Scientist: The surface to be covered is mostly strands and adjoining loops, on a bacterial Ig-like domain-containing protein from Paenibacillus dendritiformis.

The target sequence is: MTDTLLVPLFVPPNEVNARLAVNSPPEGSHRTALTLYNAGPADLQLGYGYDLYRAENENWVPVPFTQAVPAVGIHIEPGGTFDETITLPRGLESGRYRVVKRFSAFLSDKVVDLAADFEIQ

The starting minibinder, 91 residues long, is: SLQPWLIVTVDVSSEEPLSEEEIERIRKKIKEVARKYVKENPYSFDAEKLKKEIIEALKEEFPGVKVEEINFDFLLAEGDEESVRRTVKNR

Folding the sequences together gives this model.
């Protein structure tokens, strides 16, 4: 016997509390460390990709680039961390940059963005 | 408004042919175990733990039944169970 059963779920309040940190890459390097910490009560779901912006005249200007993102989901339990080494585009101009990671909480249809800044010399 | 659903796909075998009444009792037990688990764990989901709890409950109440496979999935959808079931069937 094979069967499919449906169980309704409770939708908890959205209690996302998370922090994103990224290091400035060492001089001459295009790789750096990124950490996402889940301080909230819900599991977080995210992918490996990121968005990048450059600070220009008090605005954040998108930096277009191509990245190969694995089709793999990441889950971070409450109190857990996710660490990765990200590869930045080559040839970035000196300046201040912003990384944005997109994620969602367990059973939420809402997308949350977290940002962290770093510098290129 | 959107309602989240847990989808449980289960494959069971039995030494003796199961009656429709026995199948319905098995369905009810699996739903009962899963419903209790999701009420107690609104922020997270441990698939291996729930699978183990279902297997243990079925062994206790239906000793001639073997669970061959259990898979879990989630769906955000509007409507009642019948309309959601049609959505799952069309996936």
């Amino acid at each position: 016997m094979t069967d499919t059963l449906l169980v309704p779920l409770f939708v908890p309040p959205n209690e996302v509390n998370a922090r994103l940190a990224v290091n400035s890459p060492p001089e001459g390097s295009h790789r750096t460390a990124l950490t996402l910490y889940n301080a909230g009560p819900a599991d977080l779901q995210l992918g490996y990709g990121y968005d990048l912006y450059r600070a220009e005249n008090e605005n954040w200007v998108p930096v277009p680039f191509t990245q190969a993102v694995p089709a793999v989901g990441i889950h971070i339990e409450p109190g857990g961390t996710f660490d990765e080494t990200i590869t930045l585009p080559r040839g970035l101009e000196s300046g201040r940059y912003r990384v944005v990671k997109r994620f969602s909480a367990f059973l939420s249809d809402k997308v949350v963005d977290l940002a962290a800044d770093f510098e290129i010399q | 408004s959107l309602q989240p659903w847990l989808i449980v796909t289960v494959d069971v075998s039995s030494e003796e042919p199961l009656s429709e009444e026995e199948i319905e009792r098995i369905r009810k037990k699996i739903k009962e175990v899963a419903r209790k688990y999701v009420k107690e764990n609104p922020y997270s989901f441990d698939a291996e733990k729930l699978k183990k709890e279902i297997i243990e409950a079925l062994k206790e109440e239906f000793p001639g039944v073997k669970v061959e496979e259990i898979n879990f999935d989630f769906l955000l959808a509007e409507g009642d169970e019948e309309s959601v079931r049609r959505t799952v069937k069309n996936r």

Colleague: All structures and binding effects here are computed rather than measured, so they may be mistaken.

Scientist: What does K31I do, in the binder's first helix?

Colleague: It scores about level with the start, which stays. Neither design has a reliable placement on the target, so contacts cannot explain this exchange of charge for hydrocarbon.

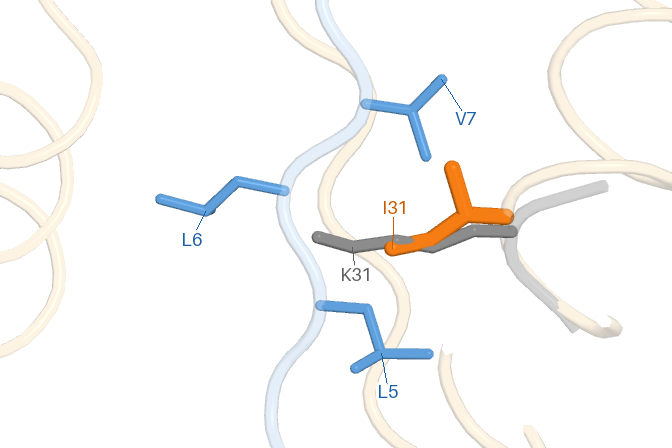
K31I, with the old side chain gray, the new one orange, and target L5, L6 and V7 blue. Each close-up shows one of several predicted models, with close polar atoms joined by dashes; the discussion ignores those that don't recur across predictions.

Scientist: And I26M/Y43N/S44N, in that helix and a loop?

Colleague: Again roughly a tie, so the start remains. M26 only grazes target M1, and neither asparagine keeps a lasting contact.

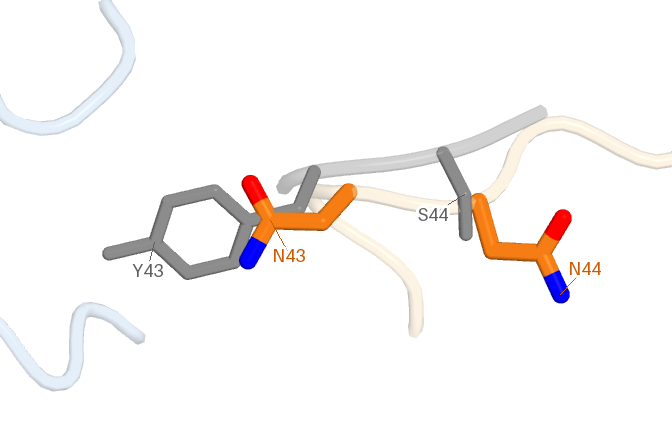
Y43N and S44N, with the old binder overlaid on the new pose and no target residue near enough to draw.

Scientist: What about V8W/V10L/R27Q, in the first strand and helix?

Colleague: This candidate scores below the start. It enlarges two strand residues and removes a positive charge, but its placement is too uncertain to suggest a cause.

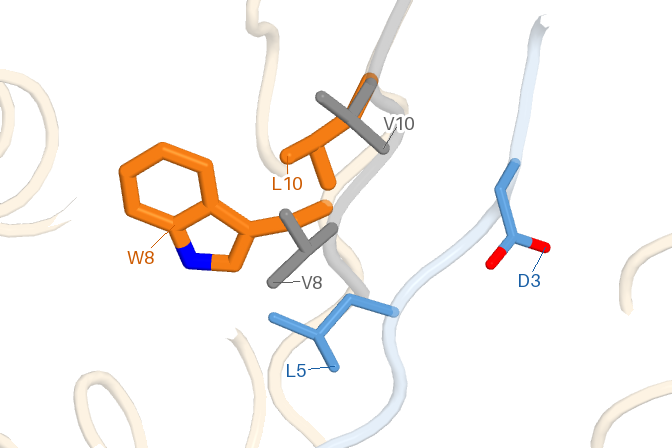
V8W and V10L beside target D3 and L5, with the old binder overlaid on the new pose.

Scientist: How does T87F fare, in the third helix?

Colleague: It is predicted to stabilize the complex and becomes the best design so far. The binder now has a defined placement, with F87 against target Y53, W60, R98 and V100. A large aromatic ring probably covers this patch of rings and hydrocarbon better than a small, polar threonine can.

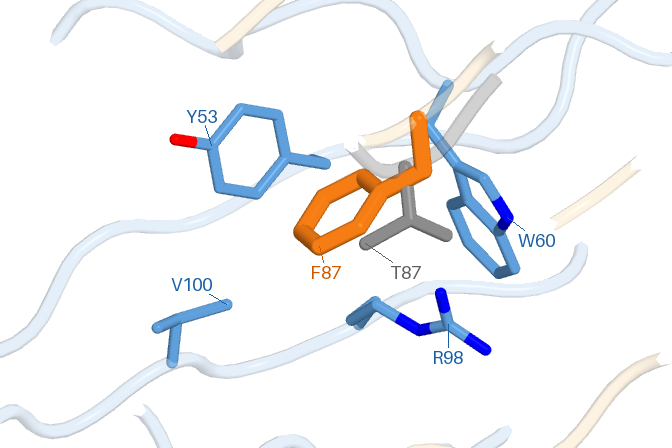
T87F among target Y53, W60, R98 and V100, with the old binder overlaid on the new pose.

Scientist: Keeping F87, what does P4N do in the first strand?

Colleague: It comes out behind in the prediction. Binder P4 makes a backbone hydrogen bond with target L9 and rests on L9, V11 and P12. With asparagine the placement becomes uncertain, so proline's packing or rigidity may matter in this particular sequence.

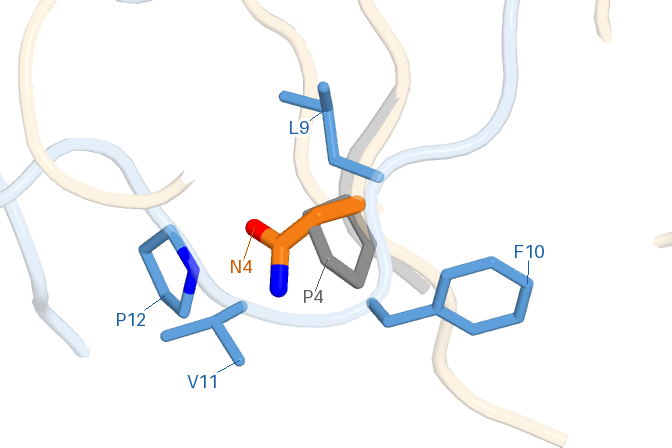
P4N near target L9, F10, V11 and P12.

Scientist: And the loop replacement P42I?

Colleague: That scores below the T87F design. Proline only brushes target V11, yet isoleucine leaves no dependable pose. So light a contact explains little; perhaps proline shapes the loop.

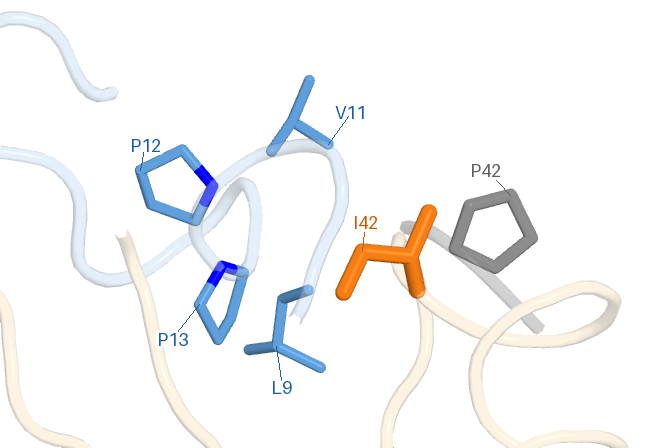
P42I near target L9, V11, P12 and P13.

Scientist: What of W5R/D11Y/E81K, in the first strand and third helix?

Colleague: It falls far behind in the prediction, with no settled pose. Beforehand, binder W5 covers target L6, V7 and P8, D11 hydrogen-bonds to target T2, and E81 grazes target L6. Arginine plausibly suits that nonpolar stretch poorly, though the three effects cannot be separated.

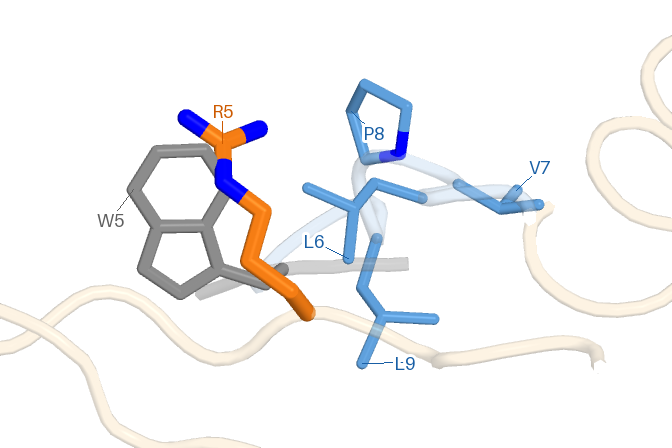
W5R beside target L6, V7, P8 and L9.

Scientist: And L76Q/E81L/R86I, in the second strand and third helix?

Colleague: It is predicted to destabilize the complex greatly. Binder L76 lies against target P12 and L114 while its backbone pairs with D113 and A115. Binder R86 forms a salt bridge with target E58 and hydrogen bonds to E58 and N59, which isoleucine's side chain cannot make. The candidate has no trustworthy placement, so the cause stays open.

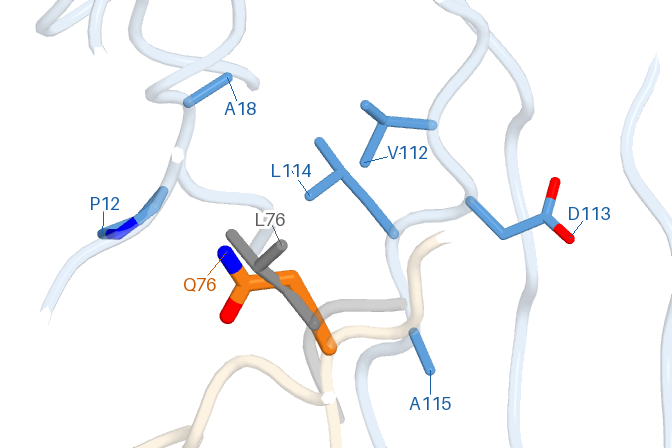
L76Q near target P12, D113, L114 and A115, with the variant overlaid on the earlier pose.

Scientist: What does L6Y do, in the first strand?

Colleague: It scores below the best design so far, and its pose is uncertain. Binder L6 pairs backbones with target V7 and nestles against V7 and L9. Tyrosine may be too bulky or polar there.

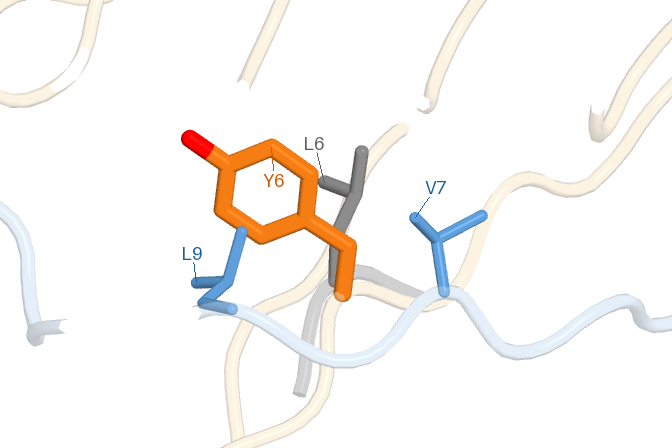
L6Y beside target V7 and L9, with the variant overlaid on the earlier pose.

Scientist: How about P4N/R35E/L76R, across both strands and the first helix?

Colleague: It comes out far ahead in the prediction, and all three replacements carry forward. N4 keeps the backbone bond to target L9 but leaves V11. E35 rests on target V7, which arginine only grazed. R76 retains backbone pairing with target D113 and A115 and packing on L114, although it leaves P12 and approaches the similarly charged R19. Elsewhere, binder K89 gains target T4, K31 loses target L5, and E78 loses both a salt bridge with target R96 and a possible repulsion from D117. Since P4N alone scores lower, the gain presumably involves the other replacements or the combination.

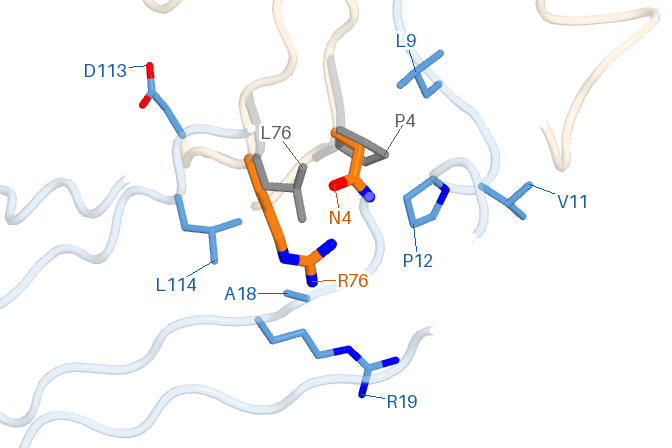
L76R and P4N with target L9, P12, R19, D113 and L114.

Scientist: From there, what does W5A do in the first strand?

Colleague: It scores far below that design. Tryptophan spans target L6, V7 and P8, whereas alanine reaches only L6. The hydrogen bond from binder Q3 to target L9 and the salt bridge from binder R85 to target D3 also disappear. New backbone bonds to target K110 and V111 apparently cannot make up for losing the broad ring.

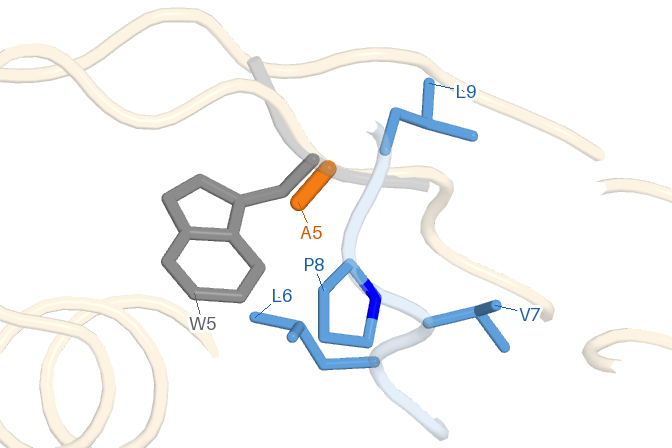
W5A beside target L6, V7, P8 and L9.

Scientist: And F74Y/R86L/F87Y, in the second strand and third helix?

Colleague: This candidate is predicted to destabilize the complex severely, leaving no reliable pose. F74 sits among target L9, P13, V16 and V112, F87 covers the patch around target W60, and R86 hydrogen-bonds to the backbone of target E58. Burying tyrosine hydroxyls could be costly, but so could losing that bond.

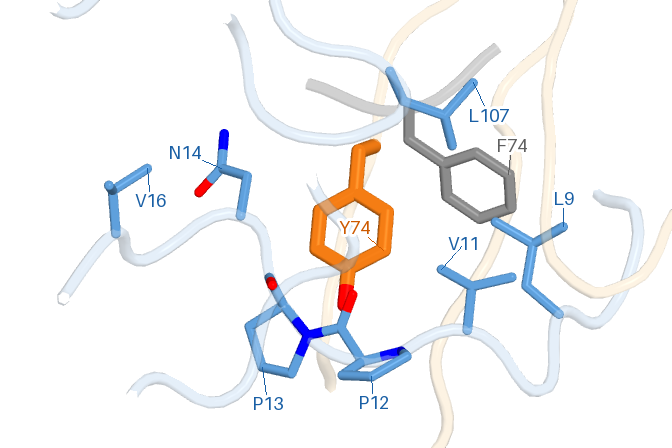
F74Y near target L9, P13, N14 and V16.

Scientist: What about I26P/Y43P, in the first helix and the following loop?

Colleague: It scores above the best design so far, and both prolines are kept. Position 26 has no persistent target contact before or after. P43 keeps the backbone bond to target N14 and packs there, whereas tyrosine leaned on target V11. Binder P42, R27 and R76 gain packing on target V11, D3 and R19 respectively, while binder V12 loses its packing on target M1. The prolines may adjust the backbone favorably, but neither is tested alone.

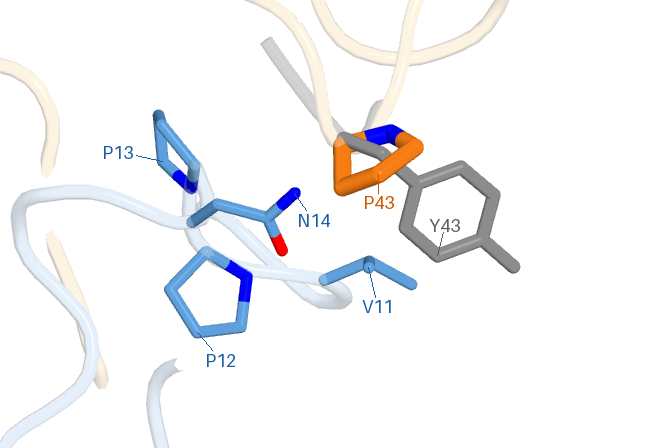
Y43P beside target V11, P12, P13 and N14.

Scientist: And Q3Y/A77Y, one in each strand?

Colleague: The pair comes out far behind in the prediction. Q3 hydrogen-bonds to the backbone of target L9, and A77 lightly touches target R98 and A115. A lost bond or crowding could be responsible, but the new placement is too doubtful to tell.

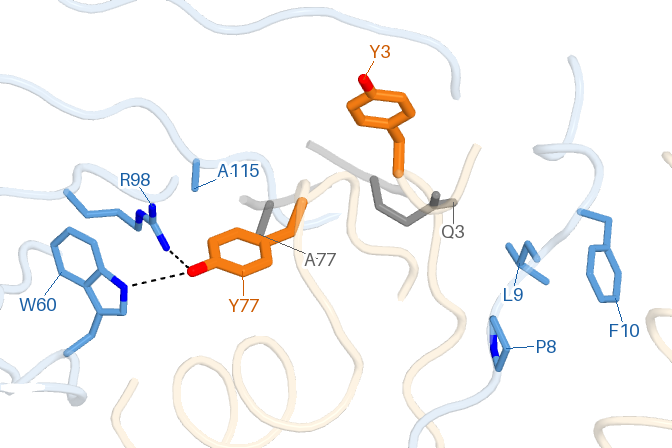
A77Y and Q3Y with target P8, L9, W60, R98 and A115.

Scientist: How does F74M/K89E fare, in the second strand and third helix?

Colleague: It scores below the best design so far. M74 keeps the backbone bond to target D113 and packing on L9, P13 and V112, but loses V16 and K110. E89 still touches target T4 but brings negative charge near D3. Binder P43 also loses its backbone bond to target N14, and F45 its packing on target P13 and K110. Thinner packing and repulsion may both contribute.

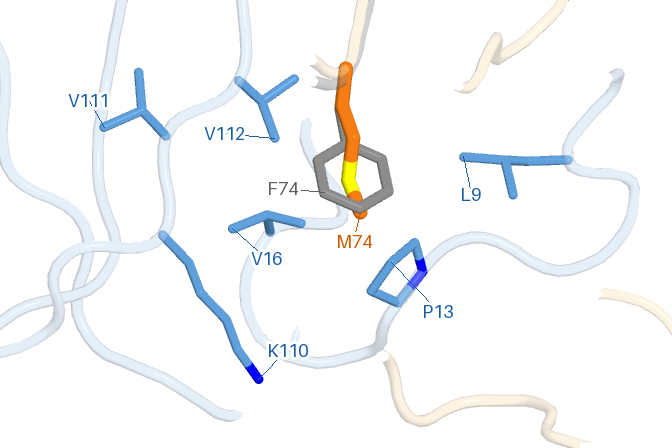
F74M among target L9, P13, V16, K110 and V112.

Scientist: And V10Q/A34I, in the first strand and helix?

Colleague: It is predicted to destabilize the complex greatly, with no clear pose. V10 pairs backbones with target D3, and A34 only skims target V7. Those contacts explain little; glutamine may favor the strand less, or isoleucine may crowd the fold.

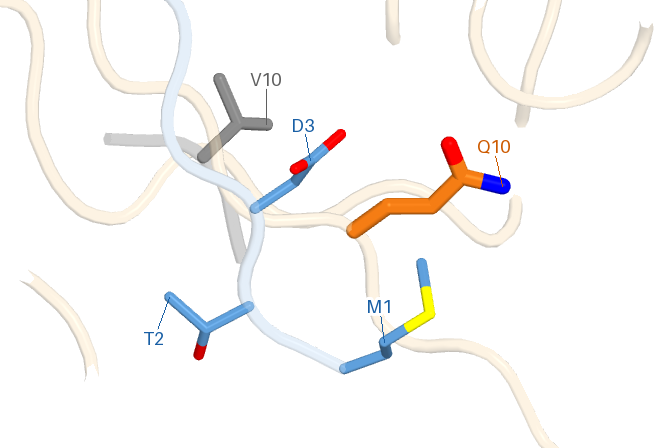
V10Q near target M1, T2 and D3, with the variant overlaid on the earlier pose.

Scientist: Which design is best overall?

Colleague: The one carrying P4N/I26P/R35E/Y43P/L76R/T87F, which scores far above the start and has a confidently predicted interface.

Its sequence is: SLQNWLIVTVDVSSEEPLSEEEIERPRKKIKEVAEKYVKENPPSFDAEKLKKEIIEALKEEFPGVKVEEINFDFLRAEGDEESVRRFVKNR

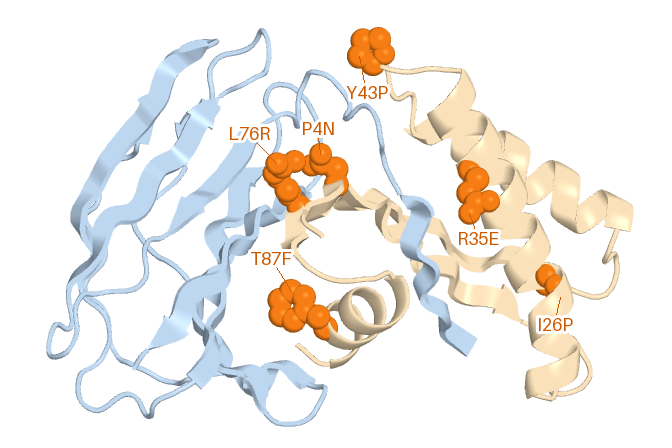
The whole final complex, with the target pale blue, the binder pale orange, and side chains that differ from the start as orange spheres.

Scientist: So what does this target want from a binder?

Colleague: The predictions favor backbone pairing along two stretches: binder positions 4, 6, 8, 10 and 12 with target M1 through L9, and binder 74 and 76 with target D113 and A115. Around that frame they favor nonpolar side chains on the binder: a broad tryptophan at 5, leucine at 6, phenylalanine at 87 for the patch around target Y53 and W60, and probably phenylalanine at 74. Proline suits binder position 42, while N4, E35 and R76, and likewise P26 and P43, are supported only as groups.

They disfavor shrinking binder W5 to alanine or enlarging its L6 to tyrosine. More tentatively, since these replacements come in combinations, they argue against hydroxyls at 74 and 87, nonpolar replacements for binder R86, and negative charge near target D3.